# An antibody Fv against Arp2/3 complex subunit 5

The surface this Fv covers is a mostly helical patch, broken by a short glycine-containing loop, on actin-related protein 2/3 complex subunit 5 from Basidiomycota. It mixes leucines and a tyrosine with polar side chains and exposed backbone. All structures and binding outcomes here are computer predictions, not measurements.

Target sequence: MSDNFRSIDIDQFDEDVLDESELIEQDPRSAAEVLSIAKQKAGQVRGFIGQGDTLSALSLVLQEPPYNSDAEEAKLATLQLLLDILNSTRATEITPTLKSLDLLQRDTLMKFLYKGLGKPELGASAVLLNWHEKVSLIRGSFPAS

Starting design: VH: QVQLVQSGAEVKKPGESVKVSCKASGYTFYVSATHWVRQAPGQGLEWMGWILLSLRMRQYNEKFKGRVTITADKSTSTAYMELSSLRSEDTAVYYCARQTLAFDYWGQGTTVTVSS VL: DIQMTQSPSSLSASVGDRVTITCKASQNIRKNLAWYQQKPGKAPKLLISSASSLESGVPSRFSGSGSGTDFTLTISSLQPEDFATYFCQQVSYPPYTFGQGTKVEIK

Backbone model:
Amino acid sequence: MSDNFRSIDIDQFDEDVLDESELIEQDPRSAAEVLSIAKQKAGQVRGFIGQGDTLSALSLVLQEPPYNSDAEEAKLATLQLLLDILNSTRATEITPTLKSLDLLQRDTLMKFLYKGLGKPELGASAVLLNWHEKVSLIRGSFPAS
Amino acid sequence: QVQLVQSGAEVKKPGESVKVSCKASGYTFYVSATHWVRQAPGQGLEWMGWILLSLRMRQYNEKFKGRVTITADKSTSTAYMELSSLRSEDTAVYYCARQTLAFDYWGQGTTVTVSS
Amino acid sequence: DIQMTQSPSSLSASVGDRVTITCKASQNIRKNLAWYQQKPGKAPKLLISSASSLESGVPSRFSGSGSGTDFTLTISSLQPEDFATYFCQQVSYPPYTFGQGTKVEIK
Repeated sequence: MSDNFRSIDIDQFDEDVLDESELIEQDPRSAAEVLSIAKQKAGQVRGFIGQGDTLSALSLVLQEPPYNSDAEEAKLATLQLLLDILNSTRATEITPTLKSLDLLQRDTLMKFLYKGLGKPELGASAVLLNWHEKVSLIRGSFPAS
Repeated sequence: QVQLVQSGAEVKKPGESVKVSCKASGYTFYVSATHWVRQAPGQGLEWMGWILLSLRMRQYNEKFKGRVTITADKSTSTAYMELSSLRSEDTAVYYCARQTLAFDYWGQGTTVTVSS
Repeated sequence: DIQMTQSPSSLSASVGDRVTITCKASQNIRKNLAWYQQKPGKAPKLLISSASSLESGVPSRFSGSGSGTDFTLTISSLQPEDFATYFCQQVSYPPYTFGQGTKVEIK
């Protein structure tokens, strides 16, 4: 394959899988409702992290994430919860945890990893790149079908 | 047996360009980030940038903006770093490295000497 | 850019000595810190990732600690093969900066 790789502008690749405006018509929840849900998730995620229960923490954060274009506070709060989980997970537990996620959860996780890599100011680049590699290897080796 | 093998030493004049290659084996190059780091004689290590083919992402240290280009070829599992408008202070050993949580495997280094 | 300041810049020690090297980040990097060993003419070798996680094949006499801005690499009983230069690196925020290095020499 030739060098047909273009220089990355982070904005050009942030949303390659999903246009969030296309999801708004399908999300019955208000921006206030999804923000309240994100705050509720924060308390539960903190509990799961304290118990060392990465799978439960991830399952919760990946469950029905905020889709609304006007819910940016909820989206950022949810991304921050994900980063807290990823930062707290021991390296040896990453692959076993990923193998316990279903296909939808893995796809949702990949979208968050992509979005997080587009925000280097969050200070999680190494963690995000490591999780991205491991999710990609699992998807290539063990498809859900 | 992760391995990163770099191209050989280069001698250049100011104003020229250099392109260093880094061939990866023993892992899935396409989904792994590859970094470039340089080290001037007797000096510390300086991060230059990275590339990740699976997401079509790359990032450069602003110090080198406009002079560094990082590319990669999936079919040959090879990363490249090109530095243009060379100056004498660009004399250094240039390394590629694979990232996990840190840079766990490094190439052997490529010495680039810039002299008149 | 995050500055990584190592102390000391160099030290002399004998085989069997306990060696401590510190690394200070100019802002909070959580545990996103790596330690490397480099011998003359060789590429750096990863010793520790995530501030305290010992890499496979690295002797247990090496340990790392710290979080936030203050980090420490310890060699509990220095061996002849440990005479090298040591670097810390933050991997939180690009550019992923290194400390200036600490040269460990034979006394």

Binder residues are marked HC for the heavy chain or LC for the light chain, and numbering runs sequentially along each chain, without an antibody numbering scheme. Each candidate is made from, and compared with, the working design, which is the best one so far.

## CDR-H2, CDR-H3 and the light-chain edge

If HC L53D/R56P/L101F were adopted, would it be worth keeping for binding purposes?

Prediction: No, binding declines sharply. Before the edits, HC Arg56 rests against target Ile8 and Phe13, HC Leu101 meets target Val127 and Asn130, and HC Leu53 has no lasting contact. Afterwards the Fv has no reliable placement, so new contacts cannot be read. Proline may distort CDR-H2, but no single edit can be blamed. The starting design remains the working design.

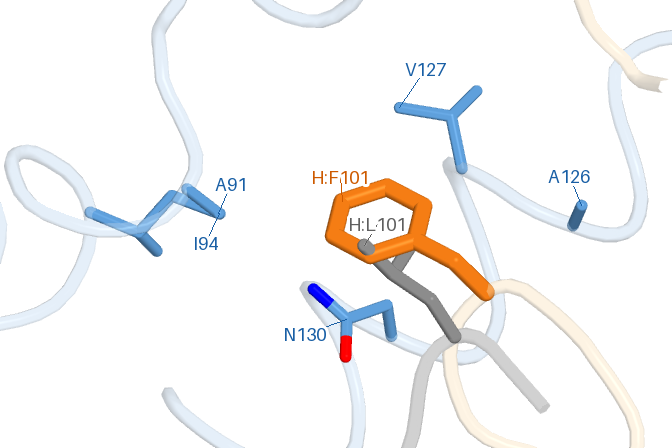
HC L101F near target Ala91, Val127 and Asn130, with the old side chain gray, the new one orange and target residues blue. These views use one predicted model apiece and draw its polar contacts as dashes; a bond that most other predictions lack is treated as absent in the text.

Does HC R58N with LC R30Y/Y93V leave binding intact?

Prediction: No, it impairs binding. HC residue 58 leaves target Ile8, and LC residue 30 gives up its hydrogen bond to the backbone of target Gly123. LC Tyr93 lies across target Glu121 and Gly123, whereas the shorter valine reaches only Gly123. The Fv also shifts. A looser hold on this loop is a plausible cause, and the edits are dropped.

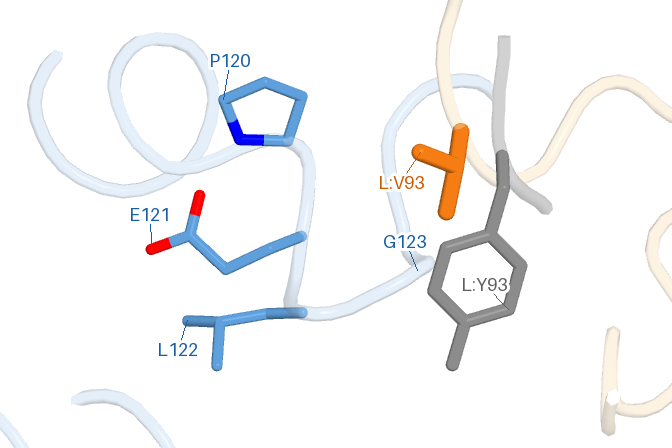
LC Y93V beside target Glu121 and Gly123.

Does HC L53V/R58T/Q99L impair binding to the target?

Prediction: No; binding is left intact. HC residue 53 makes no lasting contact as leucine or valine, and HC Thr58 loses the arginine's contact with target Ile8. In CDR-H3, HC Leu99 keeps the glutamine's contact with target Leu129 and adds Ala126, a reasonable nonpolar match. The Fv moves without a net gain, so the working design stands.

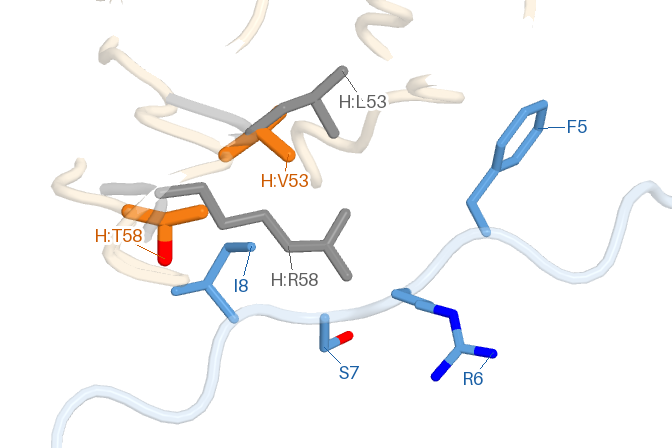
HC R58T and L53V near target residues Phe5 to Ile8.

If LC R30Y were adopted alone, would it be worth keeping?

Prediction: Not especially; binding barely changes. The CDR-L1 arginine donates a hydrogen bond to the backbone of target Gly123, which tyrosine only grazes. Elsewhere, HC Gln99 picks up target Ala126. That hydrogen bond seems dispensable, which suggests that the earlier decline with R30Y involves its companion edits. The edit is set aside.

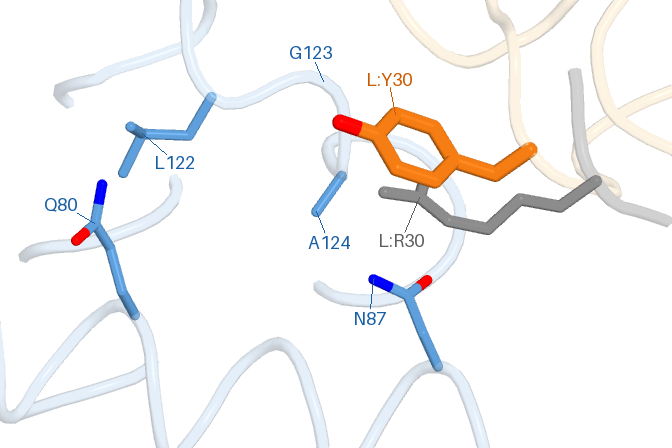
LC R30Y near target Asn87 and Gly123.

Does HC R58L with LC N32W/S92L/Y93H leave binding intact?

Prediction: No, it impairs binding severely. In the working design, LC Asn32 skims target Asn87, Gly123 and Val127, LC Ser92 hydrogen-bonds to the Gly123 backbone, LC Tyr93 covers Glu121 and Gly123, and HC Arg58 touches Ile8. The candidate finds no dependable binding position and is dropped. Bulky replacements for the small polar residues may crowd the target loop.

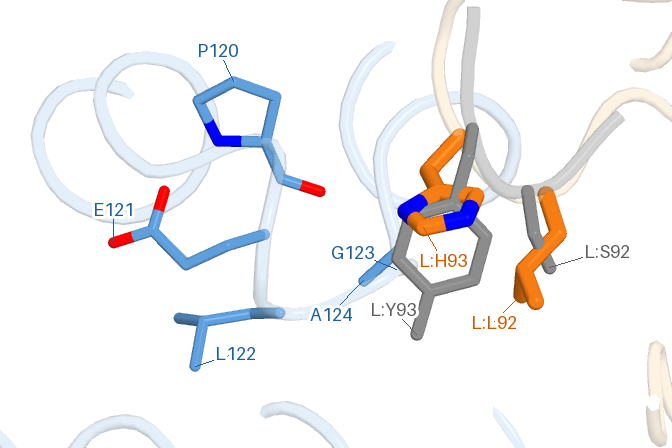
LC S92L and Y93H beside target residues Pro120 to Ala124.

Does LC N32F/S92L/Y93S impair binding?

Prediction: Yes, binding is heavily impaired. The same light-chain residues around target Gly123 are replaced, and again the complex cannot be placed with confidence. The heavy chain is unchanged, so the light-chain edits suffice for the loss. Both this candidate and the previous one put an aromatic ring at LC 32, leucine at LC 92 and a smaller residue at LC 93, leaving those effects entangled. Nothing carries forward.

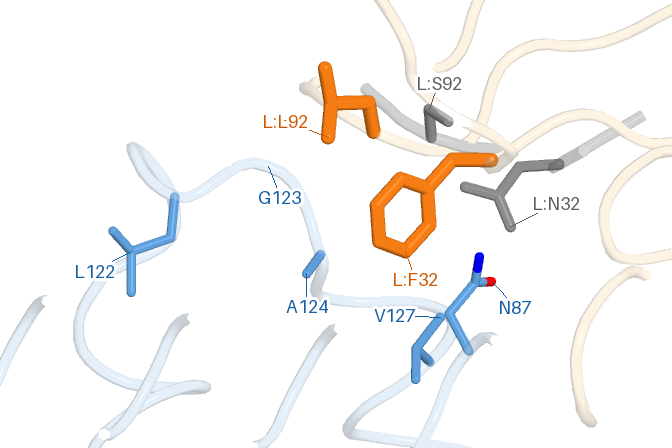
LC S92L and N32F near target Asn87, Gly123 and Val127.

## The helical face around target Tyr114, His132 and Leu137

If HC S54Y were adopted, would it be worth keeping?

Prediction: Not especially; binding hardly moves. The CDR-H2 serine hydrogen-bonds to target His132, while tyrosine instead lies against His132 and Phe142. Aromatic packing appears to replace the polar bond at about equal value. Serine stays.

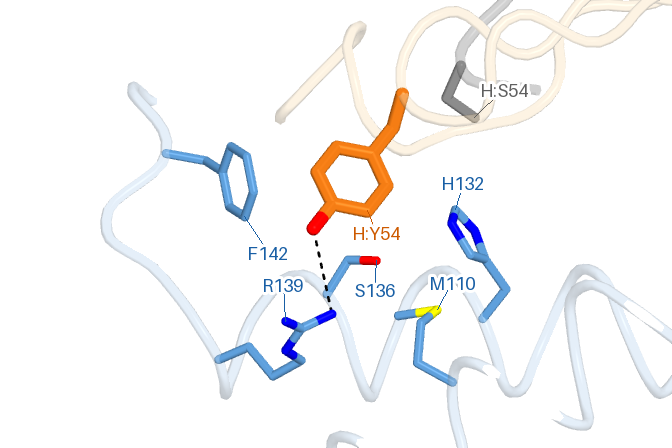
HC S54Y near target His132 and Phe142.

Does HC T28N leave binding intact?

Prediction: Yes, and it improves it. Threonine and asparagine both sit against target Leu137 at this CDR-H1 position. HC Gln99 gains a contact with target Ala126, but that also appears with LC R30Y, to no benefit. The contacts therefore do not explain the gain. T28N joins the working design.

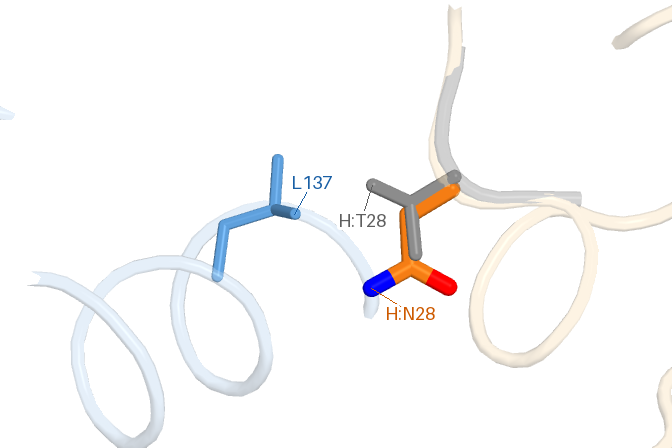
HC T28N beside target Leu137.

Does HC L55W/T100G with LC Y96F impair binding?

Prediction: No, it improves binding. HC Leu55 touches target Tyr114 and His132, and tryptophan extends that contact to Met110, Leu113 and Leu117. Its broad ring suits this largely hydrophobic patch and is the likeliest contributor, though it is not tested alone.

HC Gly100 still brushes target Ala126 and Asn130, but no longer Glu133. LC Phe96 stays against target Ser125 without the hydroxyl that bonded to it. Elsewhere, HC Val31 gains target Glu133, LC Pro94 gains Ser125, and HC Leu101 loses Val127. All three edits carry forward.

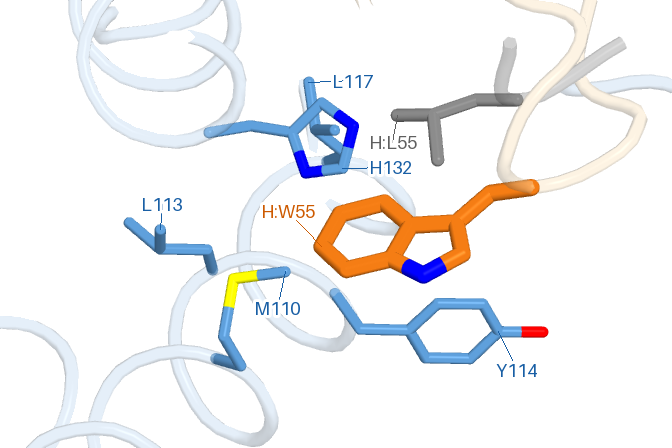
HC L55W among target Met110, Leu113, Tyr114, Leu117 and His132.

## CDR-L3, CDR-H1 and their neighbours

If LC P94L were adopted, would it be worth keeping?

Prediction: Not especially; binding is about the same. Leucine meets target Pro120 and Ser125 just as proline does, and nearby LC Phe96 adds Ala126. Either nonpolar side chain seems to serve at this CDR-L3 position. The working design is unchanged.

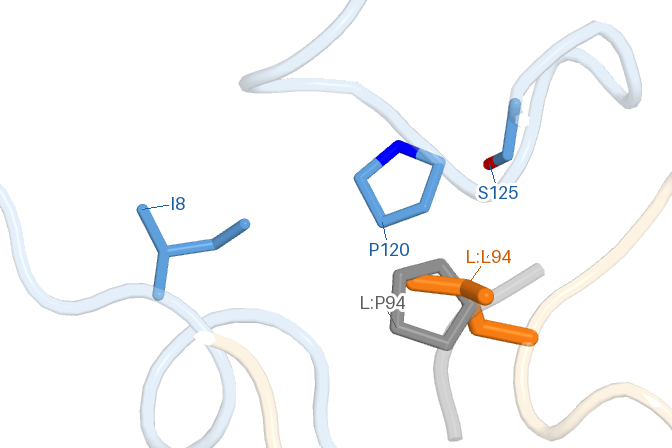
LC P94L beside target Pro120 and Ser125.

Does HC V31T leave binding intact?

Prediction: No, it impairs binding. The CDR-H1 valine nestles against target Glu133, Ser136 and Leu137. Threonine retains only Ser136 of these, while its backbone forms a hydrogen bond to target His132. The side chains are similar in shape, so exchanging a methyl for a hydroxyl probably costs useful nonpolar contact. Valine stays.

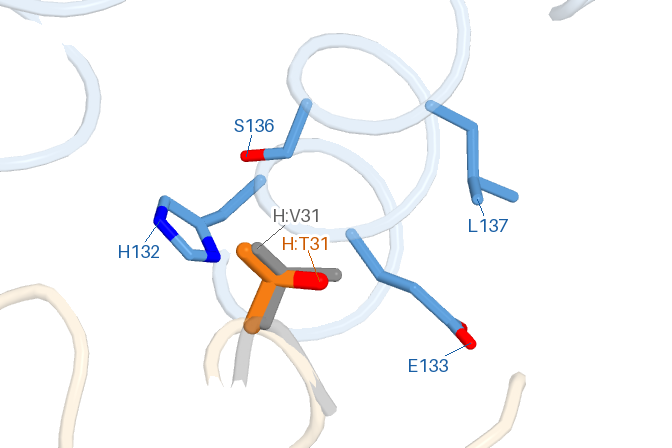
HC V31T near target His132, Glu133, Ser136 and Leu137.

Does LC Y93D impair binding?

Prediction: Yes, binding is impaired. Aspartate trades the ring's contact with target Glu121 and Gly123 for a hydrogen bond to the Gly123 backbone. LC Arg30 also forms a salt bridge with target Asp84, but these polar gains do not compensate. Lost ring packing is a likely cause, consistent with the earlier candidates that replace this tyrosine, and a negative charge near Glu121 may add to the cost. Tyrosine stays.

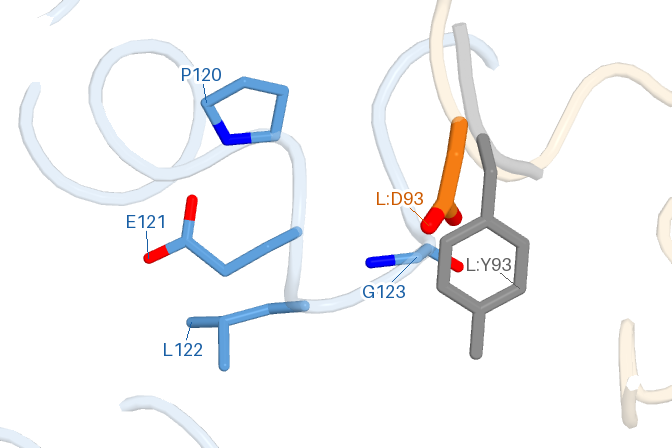
LC Y93D beside target Glu121 and Gly123.

If HC R58T with LC R30Y/S92N/P94L were adopted, would it be worth keeping?

Prediction: Yes, binding improves with it. LC Asn92 preserves the serine's contact with target Gly123 and its backbone-to-backbone bonds with Ala124 and Ser125, and adds a hydrogen bond to the Ala124 backbone. An amide is well suited to exposed peptide groups. LC Tyr30 stays against target Asn87 but loses the bond to Gly123, LC Leu94 keeps Pro120 and Ser125, and HC Thr58 gives up a faint contact with Asp9.

As the Fv shifts, HC Trp50 gains target Leu117, LC Phe96 gains Ala126, and HC Val31 exchanges its Glu133 contact for a backbone bond to His132. R30Y and P94L are each about neutral alone, making S92N an appealing but unproven explanation. All four edits enter the working design.

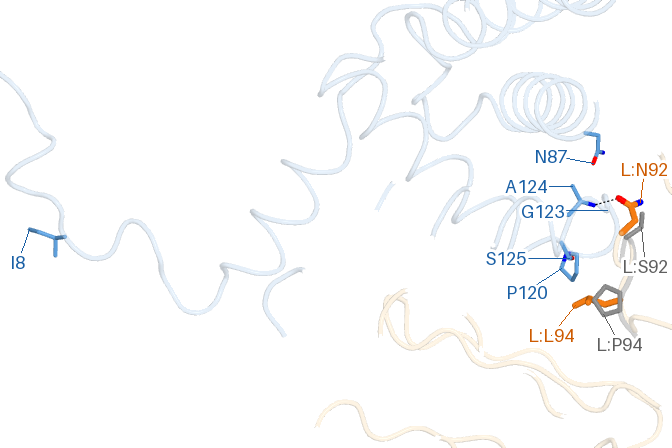
LC S92N and P94L near target Pro120, Gly123, Ala124 and Ser125.

## The Tyr114 patch and the CDR3 loops

Does HC W55I with LC V91T/Y93S leave binding intact?

Prediction: No, it impairs binding. HC Ile55 keeps target Tyr114, Leu117 and His132 but falls short of Met110 and Leu113. LC Thr91 holds Ala126 as valine does, while LC Ser93 hardly reaches the Gly123 that tyrosine covers. The Fv shifts: HC Met57 gains target Gly118, but HC Val31 and HC Ser54 lose their bonds to His132, and LC Asn92 loses its packing against Gly123. Removing the two aromatic rings probably drives the decline, in unknown shares. The edits are dropped.

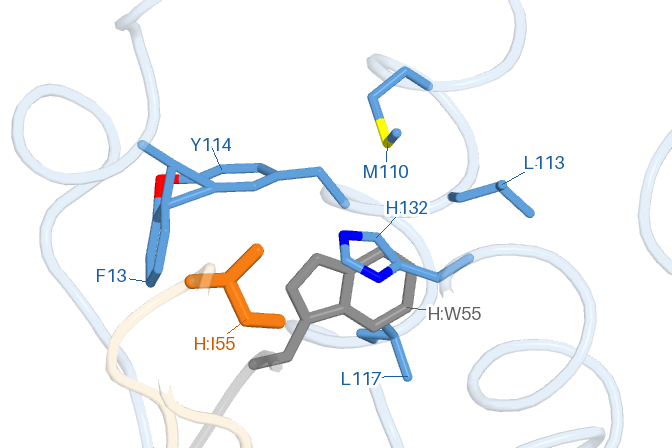
HC W55I among target Met110, Leu113, Tyr114, Leu117 and His132.

Does HC L101F impair binding?

Prediction: No; binding is essentially unchanged. The CDR-H3 leucine now touches target Ala91 and Asn130, and phenylalanine adds Ile94 as the Fv repositions. There is apparently room for a ring but no reward for it. This hints that L53D or R56P drives the first candidate's loss, although the surrounding design differs. Leucine stays.

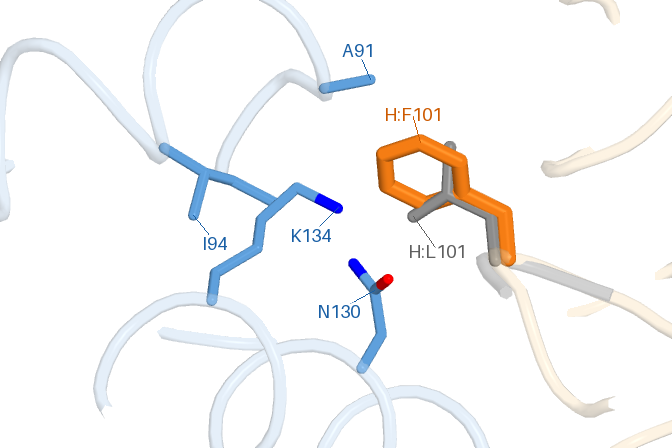
HC L101F near target Ala91, Ile94 and Asn130.

If HC N28T/W55Y/G100S were adopted, would it be worth keeping?

Prediction: Not especially; binding barely changes. HC Tyr55 covers the same patch as tryptophan, also reaches target Ile8, and hydrogen-bonds to the Met110 backbone. HC Thr28 only brushes target Leu137, where asparagine now contacts Leu137 and Phe142, and HC Ser100 loses glycine's backbone bond to Asn130. HC Gln99 gains a bond to the target Ala126 backbone, while HC Leu101 leaves Ala91. Gains and losses may cancel, and the working design stands.

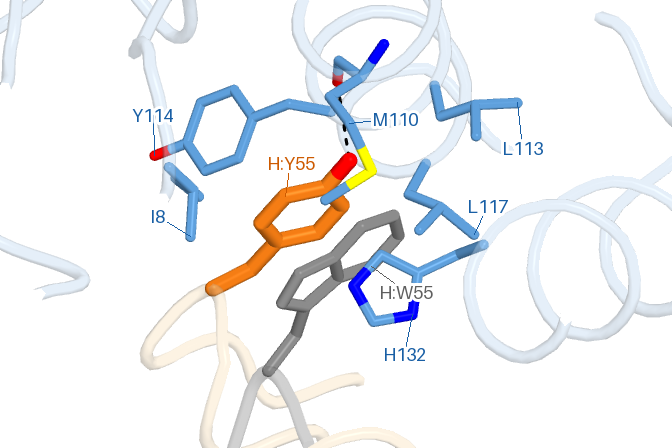
HC W55Y among target Ile8, Met110, Leu113, Tyr114, Leu117 and His132.

## The whole interface

The best design overall carries HC T28N/L55W/R58T/T100G and LC R30Y/S92N/P94L/Y96F. It is predicted to bind far better than the start, with a confidently modelled interface.

Final design: VH: QVQLVQSGAEVKKPGESVKVSCKASGYNFYVSATHWVRQAPGQGLEWMGWILLSWRMTQYNEKFKGRVTITADKSTSTAYMELSSLRSEDTAVYYCARQGLAFDYWGQGTTVTVSS VL: DIQMTQSPSSLSASVGDRVTITCKASQNIYKNLAWYQQKPGKAPKLLISSASSLESGVPSRFSGSGSGTDFTLTISSLQPEDFATYFCQQVNYLPFTFGQGTKVEIK

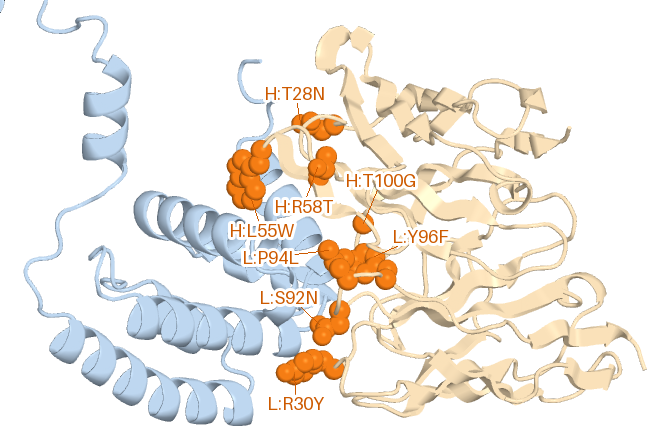
The whole final complex, with the target pale blue, the binder pale orange and side chains that differ from the start as orange spheres.

On the helical face, the predictions favor a large aromatic at HC 55, spanning target Met110, Leu113, Tyr114, Leu117 and His132, although that evidence comes from combined edits. Single edits favor valine over threonine at HC 31 and asparagine over threonine at HC 28, both beside target Leu137. HC Trp50, Ala33 and Gln99 cover target Leu129 in the final model, and HC Ser32 bonds to Glu133.

At the target loop, the predictions favor tyrosine at LC 93 over Gly123 and a compact polar residue at LC 92, with backbone bonds from LC 91 and 92 holding target Ala124 to Ala126. LC 30, LC 94, HC 54 and HC 101 tolerate the single edits tried.

They disfavor shrinking LC Tyr93, especially alongside bulky hydrophobic residues at LC 32 and 92, and the combination containing HC Asp53 and Pro56. Where a binder side chain already packs well at HC 31 or LC 93, a new hydrogen bond is not predicted to repay the lost contact.